# Editing a minibinder against carboxy-S-adenosyl-L-methionine synthase

A site that mixes helices with loops, and oily side chains with charged ones, poses a chemical problem: a binder must exclude water from nonpolar surface without leaving polar groups unpaired. A 70-residue minibinder faced such a site on carboxy-S-adenosyl-L-methionine synthase from Campylobacter fetus subsp. fetus. All structures and outcomes here are computed predictions, plausible but untested by experiment.

Target sequence: MRDEVFKRPIKKQFEFDESVVSVFDDMVSRSVPYYCDVQALISLILSKNLSPNAKVFDLGCSTATTLLEIFKLRSDLSLNGVDSSEAMIKTARNRSLAYLANLNLYVSDILDFDFSGSDAVILNYTLQFIRPIKREEFIKKIYSNLKSGGIFIFSEKLVYEDKKLTLDMIEIYENYKHSQGYSKFEIAQKRQALENILIPYSENENKELCLNAGFKSVETIFKWANFATFIAFK

Starting binder: MTTEERLERLRRELEEAGREAGSAEEQADSLFDRVPDNVLDLLIDLREQEDDQDEREFLQFLMYWYVFSR

Modelled complex:
Amino acid sequence: MRDEVFKRPIKKQFEFDESVVSVFDDMVSRSVPYYCDVQALISLILSKNLSPNAKVFDLGCSTATTLLEIFKLRSDLSLNGVDSSEAMIKTARNRSLAYLANLNLYVSDILDFDFSGSDAVILNYTLQFIRPIKREEFIKKIYSNLKSGGIFIFSEKLVYEDKKLTLDMIEIYENYKHSQGYSKFEIAQKRQALENILIPYSENENKELCLNAGFKSVETIFKWANFATFIAFK
Amino acid sequence: MTTEERLERLRRELEEAGREAGSAEEQADSLFDRVPDNVLDLLIDLREQEDDQDEREFLQFLMYWYVFSR
């Protein structure tokens, strides 16, 4: 085993010639079931429930698609996006200008960011990038940063209590990706069916994270195959 | 294996995958086939150690690809 730290940048070891922004947008548009419909649902729920000028944080906002959907319904809101990717935030800023949306956008690690006084927090497909041991602490931070009556909405991949059902849902999802014409998933589909290589929680485990953090209630507002969106009320 | 040994193996597998023909996605798939469990945890560890923003962005690409392709 070599004793030295590799000094070559990892990026230069790969034939990476596309920006992370382009690859991410394509992956999401083809691989997340009913993504646009769920974003619209989130936007409608927040539109109906938030006071004038309420403060919304999207943690892991990427190119700000969710925030811009909210803006289209409620231009009065304080819309704030946080993402650790400079490339994502650069694109989000350009989109904000094009929409005349005046989004507040930050390049930062969401684990270290101060979003205190929030009326709503959104966490779409971001919890999986946080180690399980840290997830409880992070949900407690979200709870504490929300105002009384605040809203937390998050989307995640799921496992099921029954192992066979979990494997069936993974296969259904892999076939969905293939049917959407995203050819990059064909090889992964065969490999994925045999392994649990993500650390996803069940529907109940996600709800328990919220209840243990102090949220009064948590509801599933969308579920398809091994994907779900939740809403929790402080 | 210790976490350092697993990270060192991941770096070697990244180098191997980078020498293969194909797109970055195909190279990433080849990597993920060879580095079995909890590769996402190792990628998170590498990204946390990395100070260069371009390298952090690329590691984020690998993490996204893993989560949404697998």

Each candidate carried edits to the parent, the best binder so far, and was compared with it.

## 1. R11->F, L14->F, Q53->K

R11->F and L14->F in helix 1, with Q53->K in helix 4, scored below the parent. Neither design could be placed reliably on the target, so no contact explained the loss.

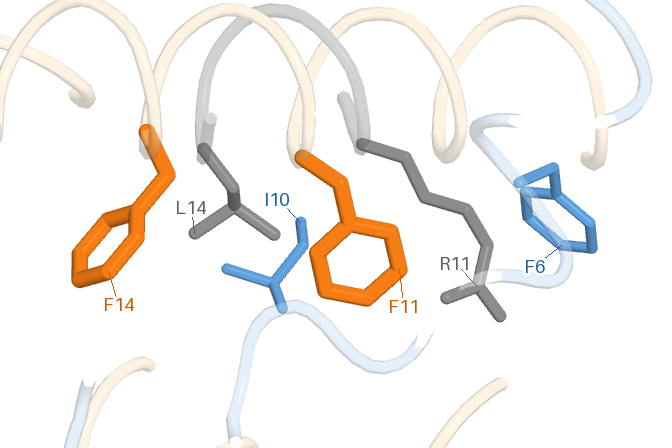
R11->F and L14->F near target F6 and I10, with the parent overlaid on the new pose, old side chains gray, new ones orange and target residues blue. Each close-up shows one of several predicted models, with close polar atoms joined by dashes; only those that persist from model to model count as bonds in the text.

## 2. E55->L, E57->H, F58->Y

The helix 4 edits E55->L, E57->H and F58->Y were predicted to diminish binding. They removed two negative charges and added a hydroxyl, but the binder's position remained uncertain, as did the cause.

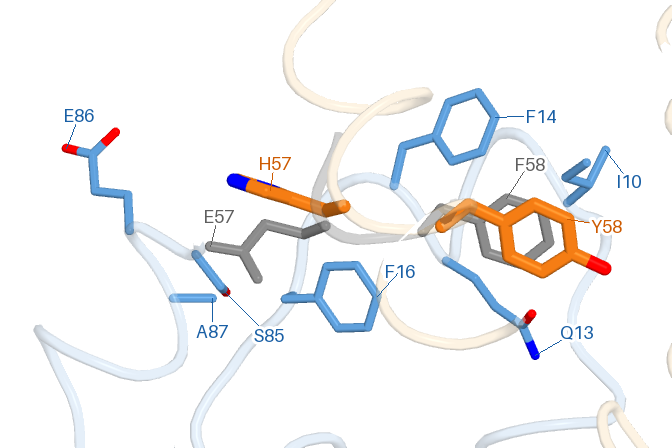
E57->H and F58->Y with target F14, F16, S85 and E86.

## 3. L40->D, E57->Y

Pairing L40->D in helix 3 with E57->Y in helix 4 gave a predicted loss. Aspartate suits helices less well than leucine and may have contributed, but there was no dependable interface to inspect.

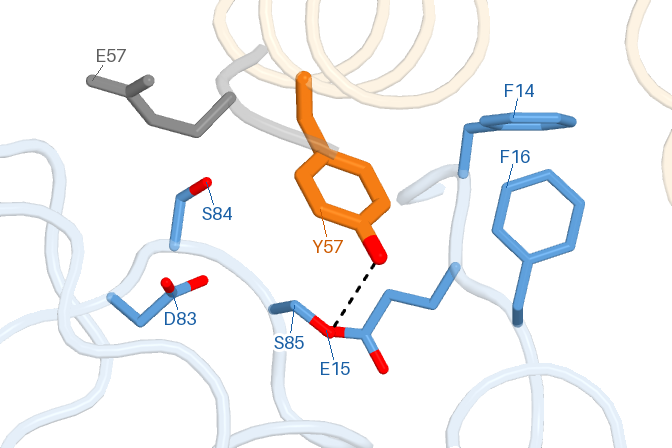
E57->Y near target F16, S84 and S85, with the parent overlaid on the new pose.

## 4. D33->Y

D33->Y in helix 2 scored level with the parent and was not kept. Whereas the aspartate had no assignable partner, the tyrosine lay against target F185 and K190. A plausible aromatic contact was thus no guarantee of improvement.

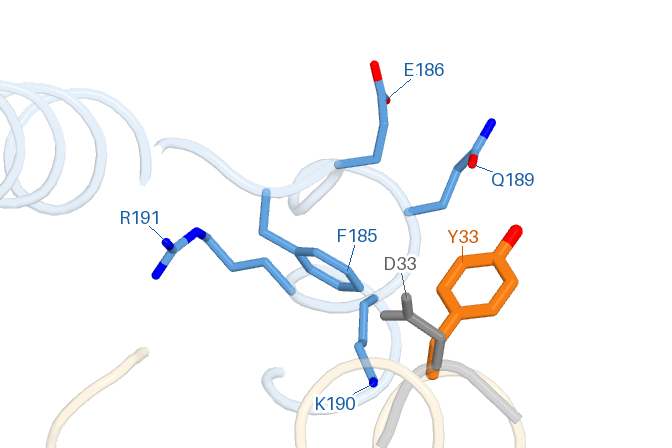
D33->Y with target F185 and K190.

## 5. E8->W, G22->K, E57->Q

E8->W in helix 1, G22->K in a loop and E57->Q in helix 4 left the prediction essentially unchanged. Binder W8 met target V5 and F6, while K22 grazed target F14. Binder Q57 rested against target S84 and S85, hydrogen-bonding to the backbone of the former. These contacts brought no net advantage, and the starting design remained the parent.

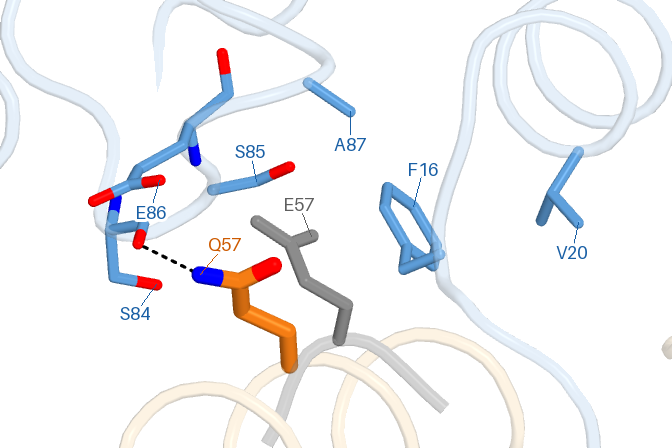
E57->Q with target S84 and S85.

## 6. F58->W

F58->W in helix 4 was predicted to boost binding. The parent had lacked a well-defined placement, but the new tryptophan settled against target F14. Its larger ring system probably covered this aromatic loop residue better. The edit, made alone, accounted for the gain and was carried forward.

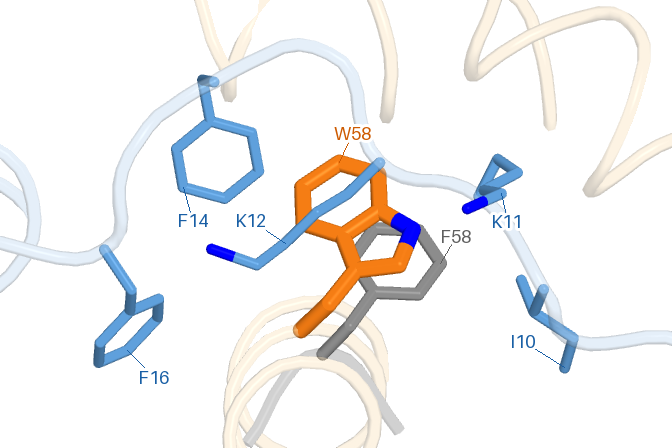
F58->W with target K12, F14 and F16.

## 7. R47->E

R47->E in helix 3 scored slightly below the parent. The arginine had hydrogen-bonded to target S84, whereas the shorter, oppositely charged glutamate found no lasting partner. The binder shifted, gaining a salt bridge from its E15 to target K11 but losing contact between its L40 and target F129 and I197. Partial compensation may explain why the cost was small.

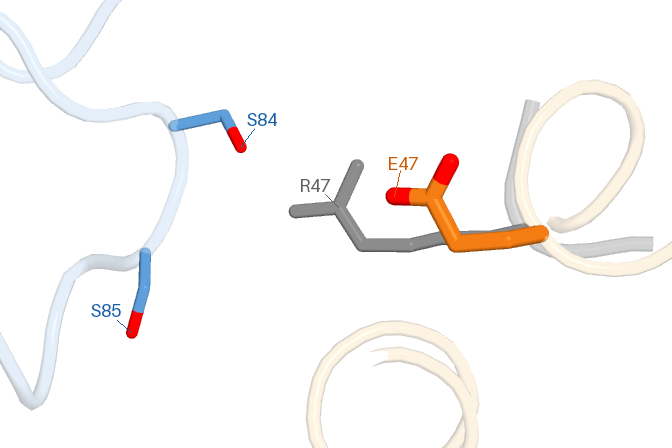
R47->E with target S84 and S85.

## 8. D54->N, W58->F, Y66->H

Together, D54->N, W58->F and Y66->H in helix 4 scored about the same as the parent and were not retained. Binder D54 had only brushed target K12, but N54 hydrogen-bonded to the backbone of target F14 and F16. Binder F58 kept contact with target F14 and added K11, while H66 gave up the tyrosine's contacts with target E195 and N196. The new hydrogen bonds may have offset the smaller ring at position 58.

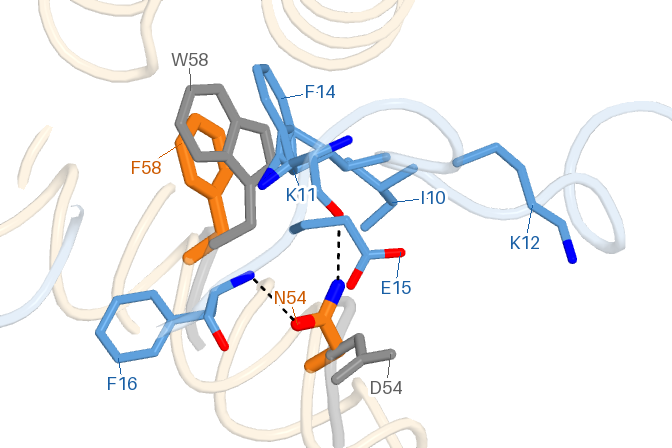
W58->F and D54->N with target K11, F14 and F16.

## 9. L42->E, W58->F

L42->E in helix 3, combined with W58->F, was expected to hurt. Position 42 had no stable target partner before or after. The binder moved, and its residue 58 left target F14 for I10 and K11. Either losing that aromatic pairing or disturbing the binder's own packing with a charge could have been responsible.

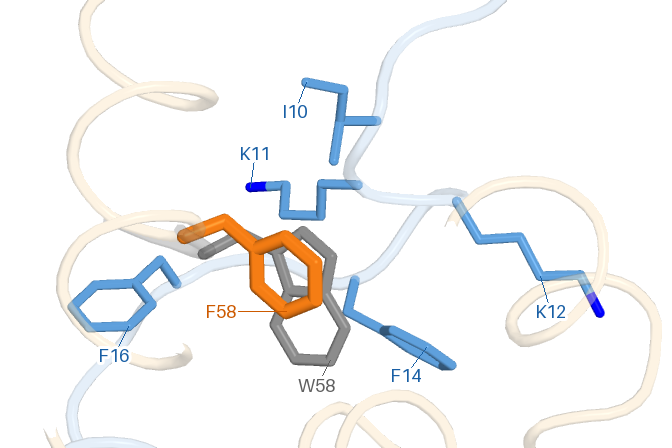
W58->F with target I10, K11 and F14.

## 10. Q27->R, Y66->H

Q27->R in helix 2 and Y66->H in helix 4 produced a predicted gain, and both were kept. Neither new side chain engaged the target consistently: position 27 lost marginal contact with target Q13 and F14, and position 66 released target E195 and N196. Elsewhere, binder D29 formed a salt bridge with target K184, and binder S69 made a backbone hydrogen bond with target S183. The benefit was perhaps indirect and could not be assigned to either edit.

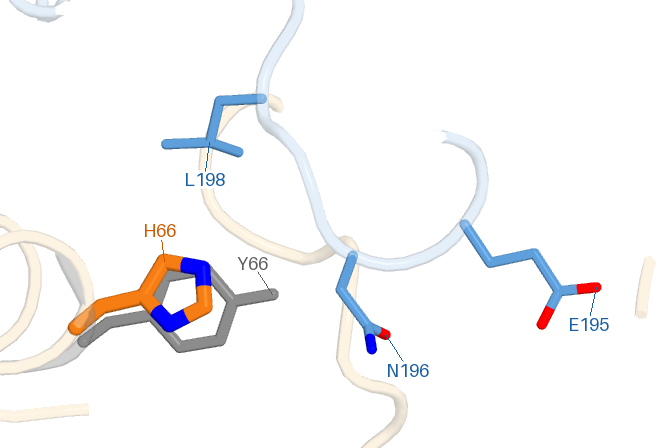
Y66->H with target E195, N196 and L198.

## 11. Y64->D

Y64->D in helix 4 scored far below the parent. The tyrosine had nestled against target F24 and F129, and with aspartate the binder could no longer be placed reliably. Two phenyl rings offer a carboxylate little in return for the water it sheds, which probably compounded the loss of packing.

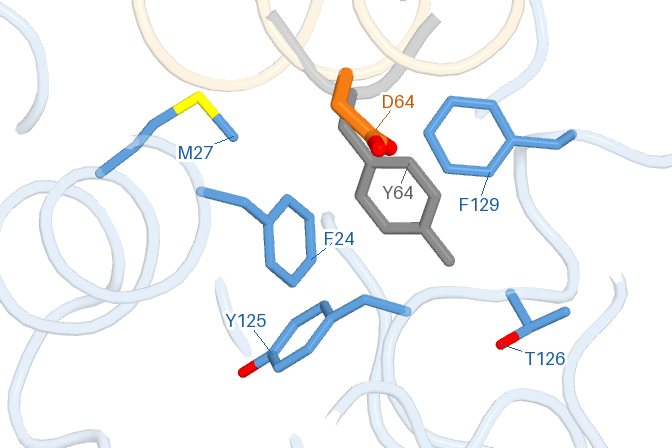
Y64->D with target F24 and F129.

## 12. E25->Y, Y64->M

A predicted loss followed E25->Y in helix 2 and Y64->M in helix 4. Binder Y25 kept the glutamate's contact with target V23 and added V20, while M64 still reached target F24 and F129. However, the binder shifted, breaking the salt bridge from its D29 to target K184 and the hydrogen bond from its E57 to target A87. Flexible methionine may have anchored it less well than a ring, though the edit at position 25 could equally have been the cause.

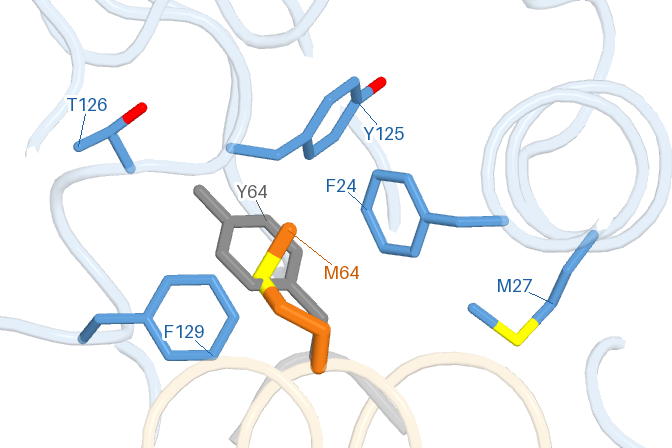
Y64->M with target F24, M27 and F129.

## 13. V39->P, D52->S, S69->A

The loop edits V39->P and D52->S, with S69->A in helix 4, were expected to help and passed into the parent. Neither loop position held a target contact before or after. Binder A69 preserved the serine's contact with target M27 and backbone bond to S183, and also reached target Y182. Alanine favors helices and suits nonpolar neighbors, but altered loop geometry might also have contributed.

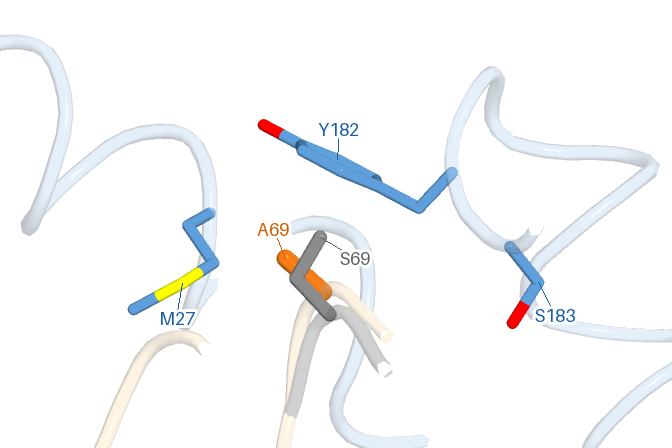
S69->A with target M27, Y182 and S183.

## 14. E16->A, P36->T, D54->N

The candidate bearing E16->A in helix 1, P36->T in a loop and D54->N in helix 4 scored above the parent and replaced it. Position 16 remained without a target partner. Binder P36 had skimmed target L194, whereas the T36 backbone hydrogen-bonded to target R191.

Binder D54 had scarcely reached target Q13, but N54 hydrogen-bonded to it and to the backbone of target F14 and F16. An amide both donates and accepts hydrogen bonds, which plausibly suited this loop. The binder also shifted, pairing the backbone of its L14 with that of target F14. No single edit could be credited.

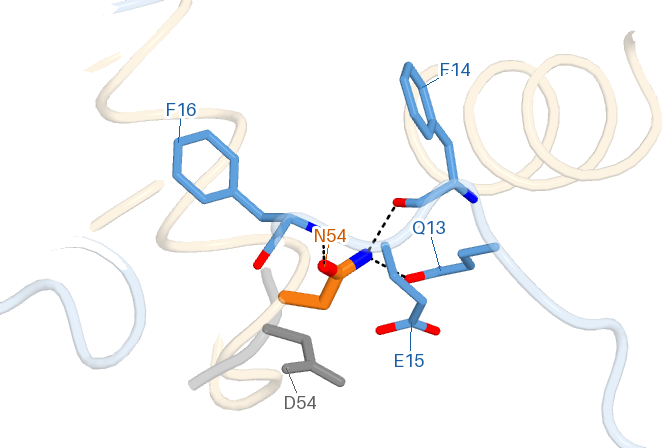
D54->N with target Q13, F14, E15 and F16.

## 15. R27->Q, P39->T, W58->F

R27->Q, P39->T and W58->F were predicted to diminish binding sharply. In the parent, R27 had leaned on target F14, and P39 had lightly touched target E195. Binder W58 had covered target F14, F16 and V20 while hydrogen-bonding to the F14 backbone. The candidate had no reliable placement. Phenylalanine lacks tryptophan's ring NH and some of its surface, a likely factor, although the other edits may have shared the blame.

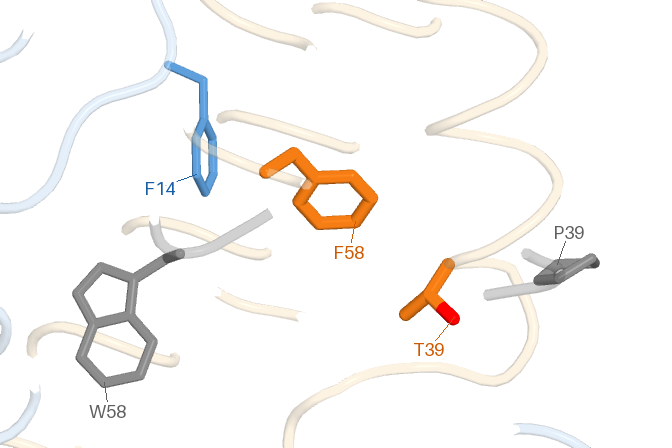
W58->F and P39->T shown with target F14, with the parent overlaid on the new pose.

## 16. Q60->G

Q60->G in helix 4 caused a large predicted loss. Neither residue made a persistent target contact, yet the binder moved: its helix 1 lost contacts with target K11, Q13 and F14 and gained others with M1 and R2. Glycine may have loosened the helix that carried much of the interface.

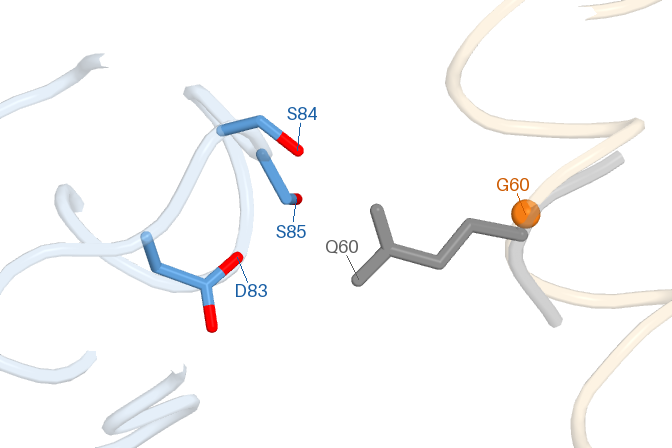
Q60->G with target D83, S84 and S85.

## The resulting design and the target's preferences

Candidate 14 was the best overall and scored far above the start. It carried E16->A, Q27->R, P36->T, V39->P, D52->S, D54->N, F58->W, Y66->H and S69->A.

Final binder: MTTEERLERLRRELEAAGREAGSAEERADSLFDRVTDNPLDLLIDLREQEDSQNEREWLQFLMYWHVFAR

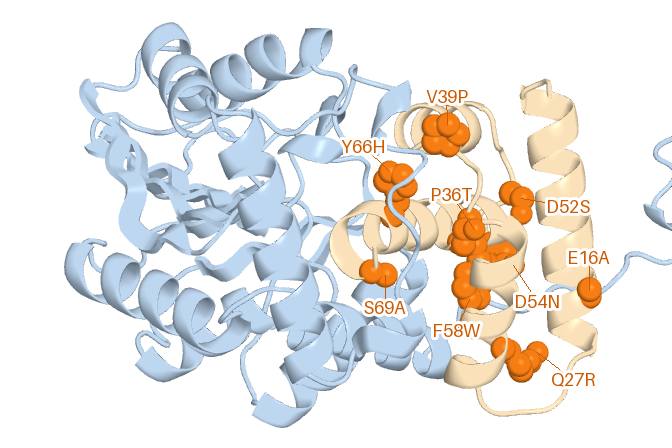
The final complex, with the target pale blue, the binder pale orange and side chains that differ from the start as orange spheres.

The predictions favored an aromatic face on binder helix 4. Single edits supported tryptophan at 58, against target F14, and tyrosine at 64, against target F24 and F129. Binder F61, W65 and F68 extended that face but were never varied. On helix 3, nonpolar L40 and I44 also covered target F129.

Around this core, the predictions favored well-matched polar groups: arginine at 47 for target S84 and, less certainly, asparagine at 54 for the backbone of target F14 and F16. Alanine at 69, beside target Y182, was likewise supported only in combination. The predictions argued most strongly against aspartate at 64 and glycine at 60, and more mildly against reversing the charge at 47. No candidate that shrank the ring at 58 scored above its parent.